The target is a Fic family protein from Methanofollis, possibly just one domain of it: MDLDQESVKVLRACVAERSMVELLAVAGRTNRTKFREQVIKPLLDAGFIEMTVPEKPRSSKQRYRATARGRAWLDERERR

The starting binder is an antibody Fv: VH: QVQLVQSGAEVKKPGASVKVSCKASGYTYTNSIMNWVRQAPGQGLEWMGLILPAIGIANYAQKLQGRVTMTTDTSTSTAYMELRSLRSDDTAVYYCARDHNFTPMAYWGQGTLVTVSS VL: DIQMTQSPSSLSASVGDRVTITCKASQNVDGYLGWYQQKPGKAPKRLIYSASSLSSGVPSRFSGSGSGTEFTLTISNLQPEDFATYYCQQEEDLEWTFGQGTKLEIK

In silico complex, binder last:
């Protein structure tokens, strides 16, 4: 699966646990709801990232982190 | 406990620049977003931007884009905000405000008065 | 930008009263809203985040509610130290914006 530049930036940042606001800043996005639907949800659905508090998806304390699949995808991309 | 100590008051002429520092102290090891907020005399609060200290990425309020630079020095736990091409309506108290547990602006510095007058 | 409008702009109340300050957002901010207290000559102090969560050390007489576009801050059993200006702030769109403030005067 090919990811656009914005999604790659977000996935790479998620190697550490990141809050929504941190990821907004990394991506150059401003709106939490639009960003969640356009970037975060696709990465979650693809299994590249996961929520740390999945039972409360909209929690202000929610964080996102790369999965093993997401890390493997990044490793393969960086091998060229 | 986190404390944010800002540099002292400054008086500047129009066209000059000002650089305000905000030194974080305490024994927390979390990298937290640092915000900058200003308040003109008798006015409300205006968010200026933020910086992610761990990555060095900053986001600025659109109104200030091109005039403001936010940086950090992790070795001294100090954040900096520089505002260039000062105008009289930049006269304000400038605050740093640190996020806590991923929620905005939980801890605030004491404020730095910047006066811009001819 | 999401504009935040507070009402009233000012109010007077007596110790022991219950007061309510409202905040209206120009766009849906879901539950992403904070409340701040500022006393003259002092930095703001965050009271509430995520619409209803009390910040550490904030008395339980402060409470927040609301979602979407309309939010309230309620101060029960008003105390003399509650004389201050109160600001709401939206946490939905990253150009954080504050309401214009509500000045609470204690008789």

The site combines helical target residues (V21, E22, L24 to V26, R32, T33 and R36) with loop residues (R18, S19, G28 to N31, R58 to S60 and R63). The heavy chain mostly meets the stretch from R18 to V26, while the light chain faces T30 to R36 and the loop around R58. Numbering runs sequentially along each chain, with no antibody scheme applied. Nothing here has been tested at the bench: structures and binding effects are all computed. Each mutant is made from the best design so far, the incumbent, and compared with it.

What does light-chain D93F do? This CDR-L3 aspartate hydrogen-bonds to target T30 and lies against T30 and N31. The mutant is predicted to bind worse. Phenylalanine keeps only the N31 contact, and although light-chain E92 gains a salt bridge to target R32, light-chain Y49 and S50 let go of target K61 and S60. A bulky ring with no hydrogen-bonding group probably suits this polar loop poorly.

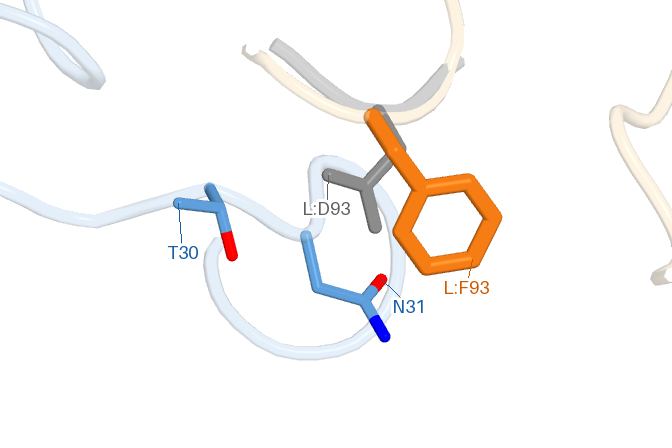
Light-chain D93F beside target T30 and N31, with the old side chain in gray, the new one in orange and target residues in blue. These views use one predicted model apiece and draw its polar contacts as dashes; the text counts only contacts that most of the models share.

How does heavy-chain L52R fare? The CDR-H2 leucine rests against target E22 and A25. Predicted affinity decreases sharply. The mutant cannot be placed reliably on the target, so there are no contacts to interpret. Arginine might seem a natural partner for E22, but a long, charged side chain may not fit where leucine sits against the helix.

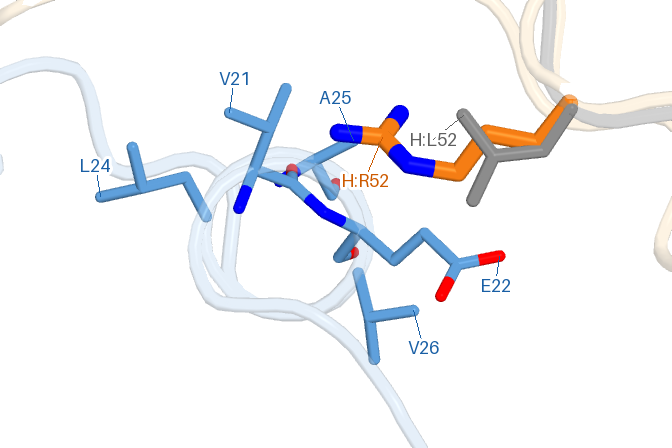
Heavy-chain L52R, laid onto the earlier design's pose, with target V21, E22, L24, A25 and V26.

What about light-chain D93Y, which trades the aspartate touching target T30 and N31 for a ring bearing a hydroxyl? It scores below the incumbent. Tyrosine touches and hydrogen-bonds to N31, and the salt bridge from light-chain E92 to target R32 appears again. But neither this residue nor light-chain L94 now rests against T30, and contacts with target R18 and K61 also go. Hydrogen bonding alone apparently cannot make up for a ring's bulk here.

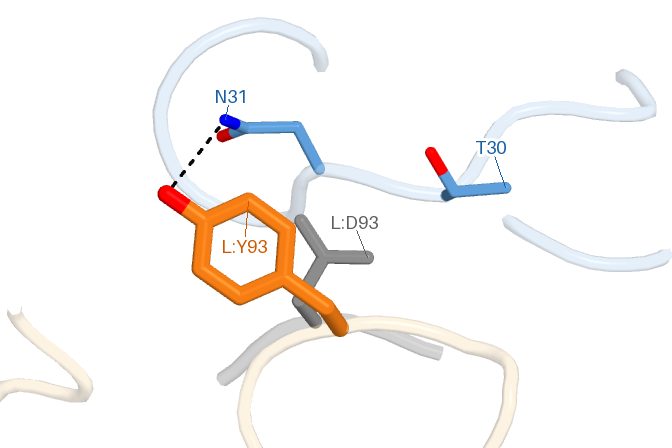
Light-chain D93Y with target T30 and N31.

And if that same aspartate, next to target T30 and N31, becomes proline in light-chain D93P? The mutation is predicted to be very harmful, and the position of the antibody on the target becomes uncertain. Proline restricts the backbone and lacks an amide hydrogen. It plausibly distorts a stretch of CDR-L3 in which both neighbors make backbone hydrogen bonds to the target.

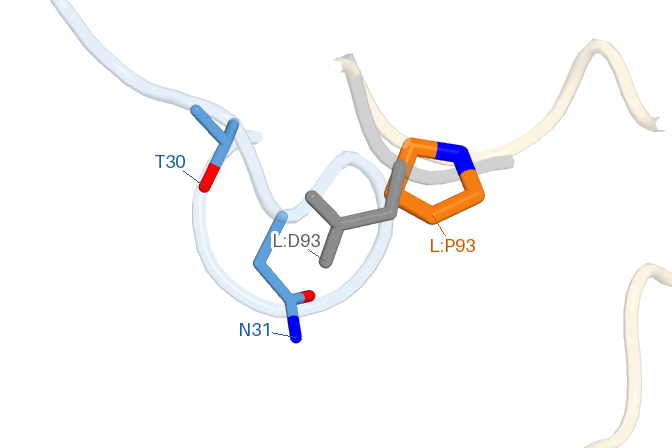
Light-chain D93P with target T30 and N31.

What comes of shortening an acid by one carbon, in light-chain E92D? The glutamate makes a backbone-to-backbone hydrogen bond with target R32 and bonds to both the side chain and backbone of T33. The change is predicted to destabilize the complex. Aspartate keeps a backbone bond to R32 and adds a salt bridge to it, but loses T33. Next door, light-chain D93 swaps its bond to target T30 for one to the R32 backbone. Reach seems to matter more at position 92 than charge pairing.

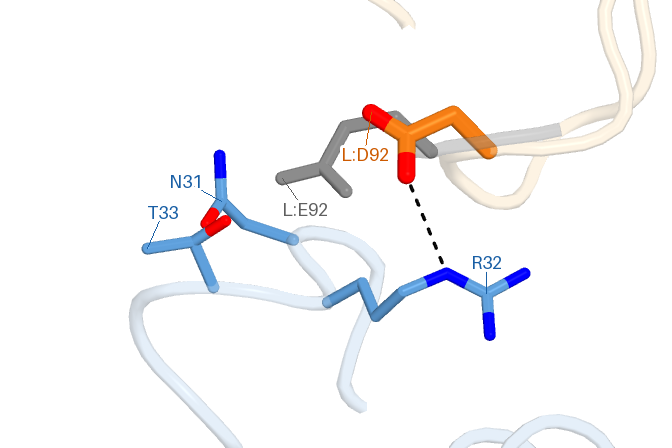
Light-chain E92D with target N31, R32 and T33.

How does the complex respond to heavy-chain I55K? The CDR-H2 isoleucine leans on target R18. Predicted affinity is essentially unchanged, and the starting design remains the incumbent. Lysine brings a positive charge close to that arginine, yet no penalty is apparent, perhaps because both side chains are flexible enough to point their charges toward solvent.

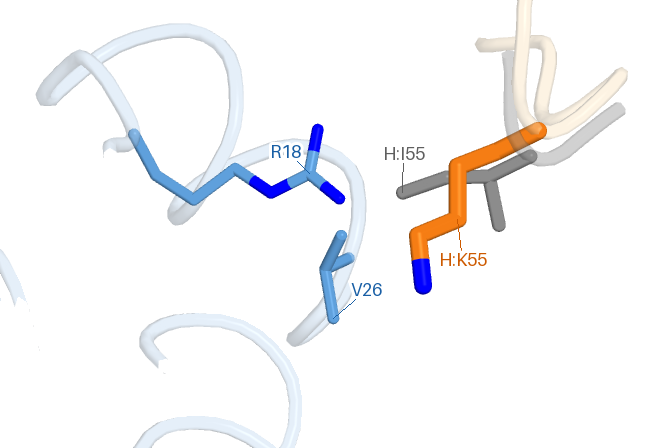
Heavy-chain I55K with target R18 and V26.

What happens with light-chain L94Y? The CDR-L3 leucine sits against target T30, and their backbones share a hydrogen bond. This mutant is predicted to bind worse. Tyrosine preserves both interactions and also reaches target V21, L24 and R32, but the heavy-chain contacts shuffle: I33 loses target E22, L52 moves from A25 to V21, and I55 moves from R18 to E22. The ring may win its extra contacts by displacing the rest of the interface.

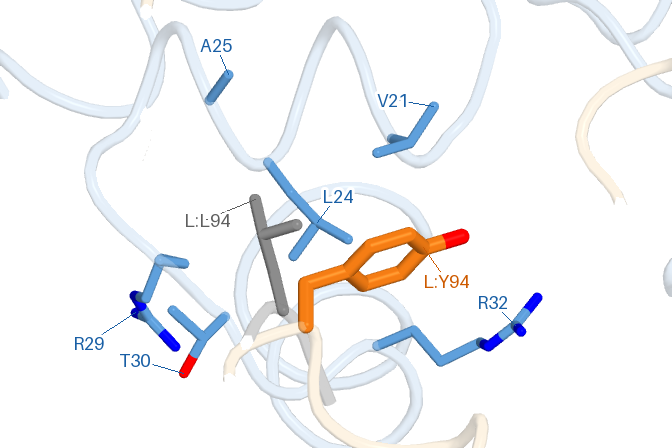
Light-chain L94Y with target V21, L24, A25, R29, T30 and R32.

Where does light-chain L94Q land, with an amide replacing the leucine that touches and backbone-bonds to target T30? Below the incumbent, according to the prediction. Glutamine holds on to T30 and adds target L24, but light-chain Y32, Y49 and S50 lose their respective contacts with target R36, K61 and S60. Together with the tyrosine result, this suggests that the spot prefers a compact, nonpolar side chain.

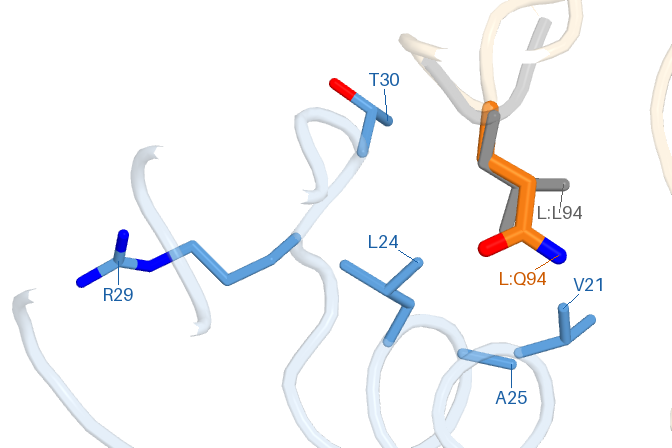
Light-chain L94Q with target V21, L24, A25, R29 and T30.

Does it matter if the isoleucine against target R18 becomes its isomer, in heavy-chain I55L? It does: the mutation is predicted to be helpful, and this mutant becomes the incumbent. Leucine touches the same arginine, so the contacts offer no explanation. Branching farther from the backbone may let it settle more comfortably along the arginine's hydrocarbon stem.

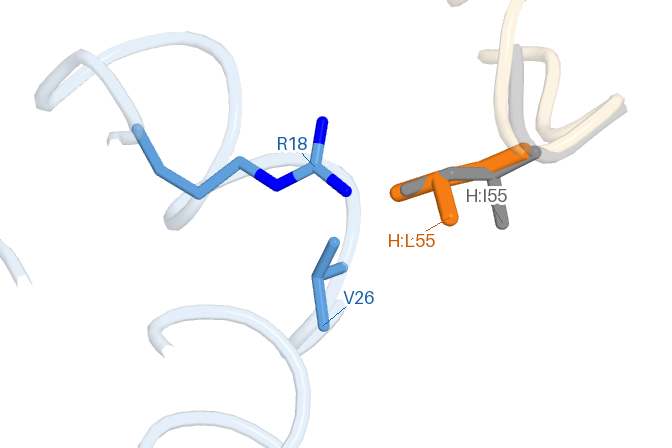
Heavy-chain I55L with target R18 and V26.

What is the effect of light-chain E92F? In the new incumbent, the glutamate hydrogen-bonds to target N31 and T33, and its backbone pairs with that of R32. Predicted affinity increases, so F92 is carried forward with heavy-chain L55. Phenylalanine gives up N31 and T33 but keeps a backbone bond to R32 and lies against that residue. Heavy-chain N101 and F102 pick up target R63 and E22, respectively, and light-chain D93 bonds to the R32 backbone, while some contacts with target V21, A25 and R36 lapse. An aromatic face is a good partner for arginine, and it likely covers R32 in a way that the short aspartate could not.

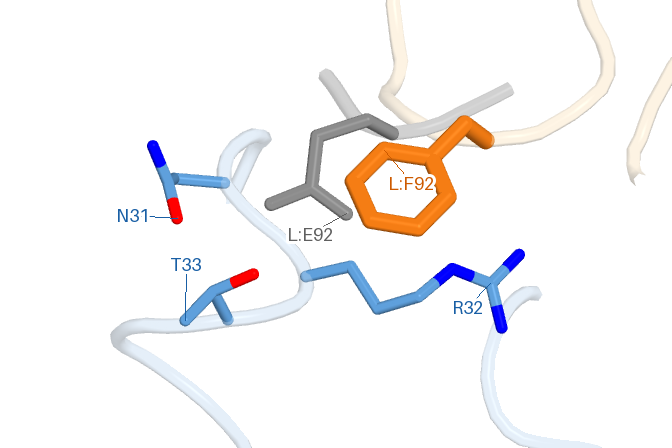
Light-chain E92F with target N31, R32 and T33.

What follows from trimming the CDR-H2 isoleucine that touches target V26, as heavy-chain I57V does? The mutant scores about level with the incumbent and is not kept. Valine touches target A25 instead, and one small hydrophobic contact seems to be worth about as much as the other.

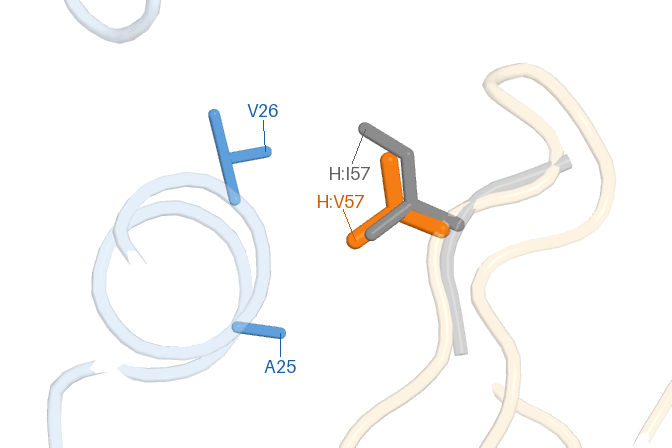
Heavy-chain I57V with target A25 and V26.

How about light-chain G31E, at a CDR-L1 glycine with no consistent target contact? It is predicted to be harmless but no more, so glycine stays. Glutamate reaches target S60 and hydrogen-bonds to its backbone. That gain may be offset by the cost of immobilizing a flexible side chain and stripping water from its charge.

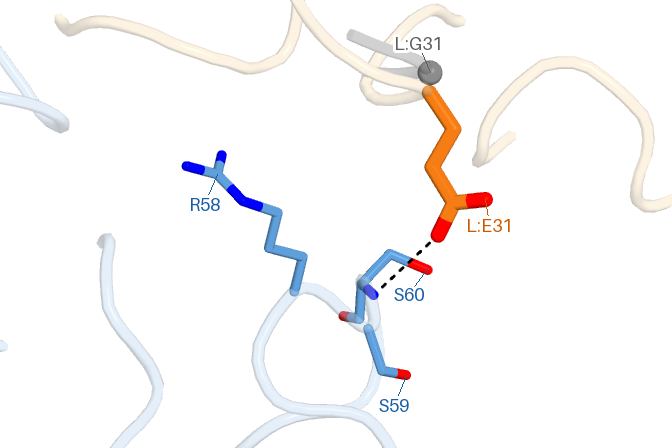
Light-chain G31E with target R58, S59 and S60.

What does a negative charge do in heavy-chain N59D? In the incumbent, this CDR-H2 asparagine only grazes target A25, G28 and R29. The mutation is predicted to be harmful. Aspartate settles against A25 without forming a salt bridge to R29, and light-chain L94 no longer rests against target T30. An unpaired charge beside a nonpolar residue is a likely cause.

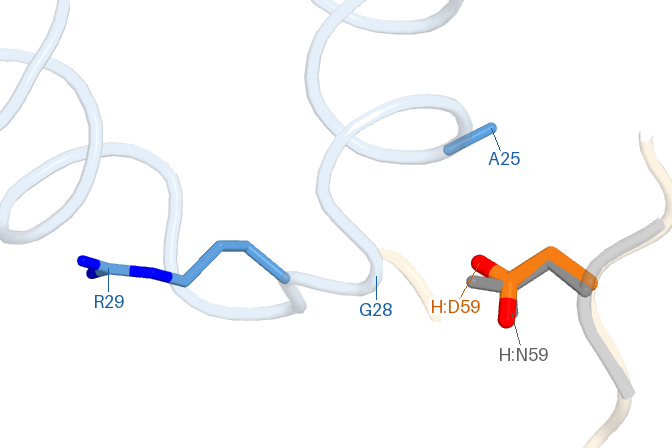
Heavy-chain N59D with target A25, G28 and R29.

What changes with light-chain D30E, which lengthens a CDR-L1 acid that forms a salt bridge with target R58? The mutation is predicted to stabilize the complex, and it joins heavy-chain L55 and light-chain F92 in the incumbent. Glutamate pairs with target R36 as well as R58, although the backbone bond from heavy-chain N101 to target R63 is lost. The extra carbon probably puts the carboxylate within reach of both arginines.

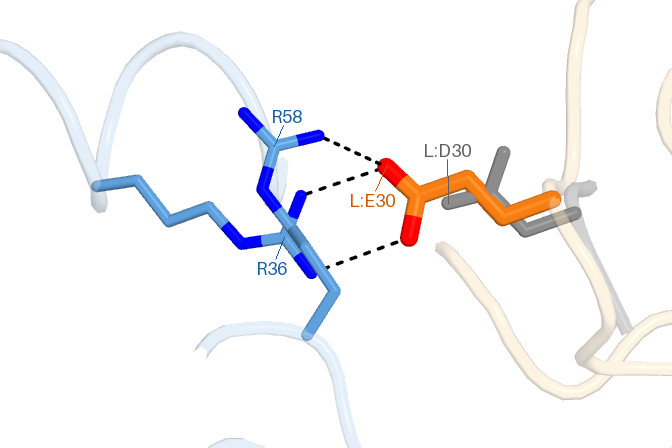
Light-chain D30E with target R36 and R58.

And light-chain S53N, at a CDR-L2 serine that makes no lasting contact with the target? Predicted binding stays about the same, and the incumbent stands. Asparagine does not engage the target either, as might be expected of a modest polar swap away from the interface.

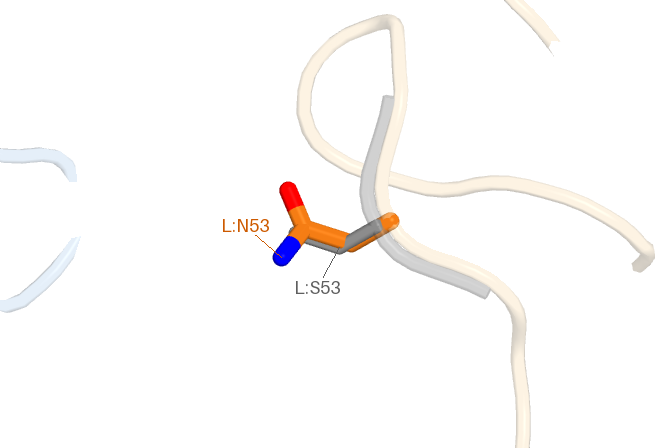
Light-chain S53N, with no target residue close enough to be drawn.

The best design overall carries heavy-chain I55L and light-chain D30E/E92F. It is predicted to bind far better than the start, and its interface is modelled with confidence.

Its sequence is: VH: QVQLVQSGAEVKKPGASVKVSCKASGYTYTNSIMNWVRQAPGQGLEWMGLILPALGIANYAQKLQGRVTMTTDTSTSTAYMELRSLRSDDTAVYYCARDHNFTPMAYWGQGTLVTVSS VL: DIQMTQSPSSLSASVGDRVTITCKASQNVEGYLGWYQQKPGKAPKRLIYSASSLSSGVPSRFSGSGSGTEFTLTISNLQPEDFATYYCQQEFDLEWTFGQGTKLEIK

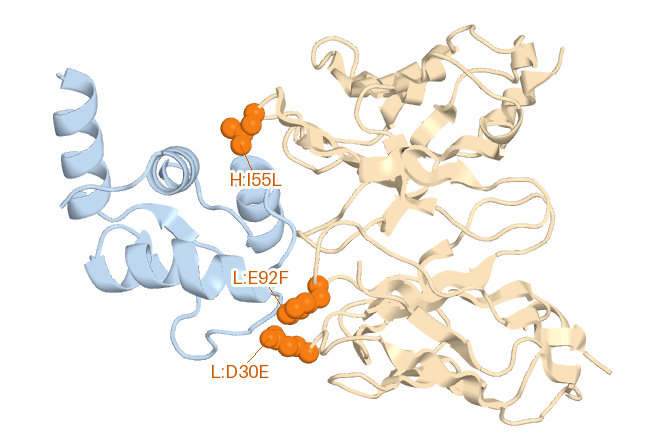
The whole final complex, with the target in pale blue, the binder in pale orange and side chains that differ from the start as orange spheres.

So what does this target want? The predictions favor a CDR-L3 that holds target T30 and R32 through backbone hydrogen bonds from light-chain positions 91, 92 and 94. Within that loop they prefer phenylalanine at 92 against target R32, the small polar aspartate at 93, and leucine at 94. Light-chain position 30 does best with an acid long enough to span target R36 and R58. On the heavy chain, they favor leucine at 52 against target E22, leucine at 55 against R18, and isoleucine or valine at 57. Heavy-chain I33 and F102 and light-chain Y32, S50 and W96 complete the modelled interface, though none was varied.

The changes to avoid, by the same predictions, are arginine at heavy-chain 52, aspartate at heavy-chain 59 or light-chain 92, aromatic rings and especially proline at light-chain 93, and tyrosine or glutamine at light-chain 94. An added contact or salt bridge is not enough by itself: the predictions favor side chains that fit their own spot while preserving the backbone pairing with target T30 and R32.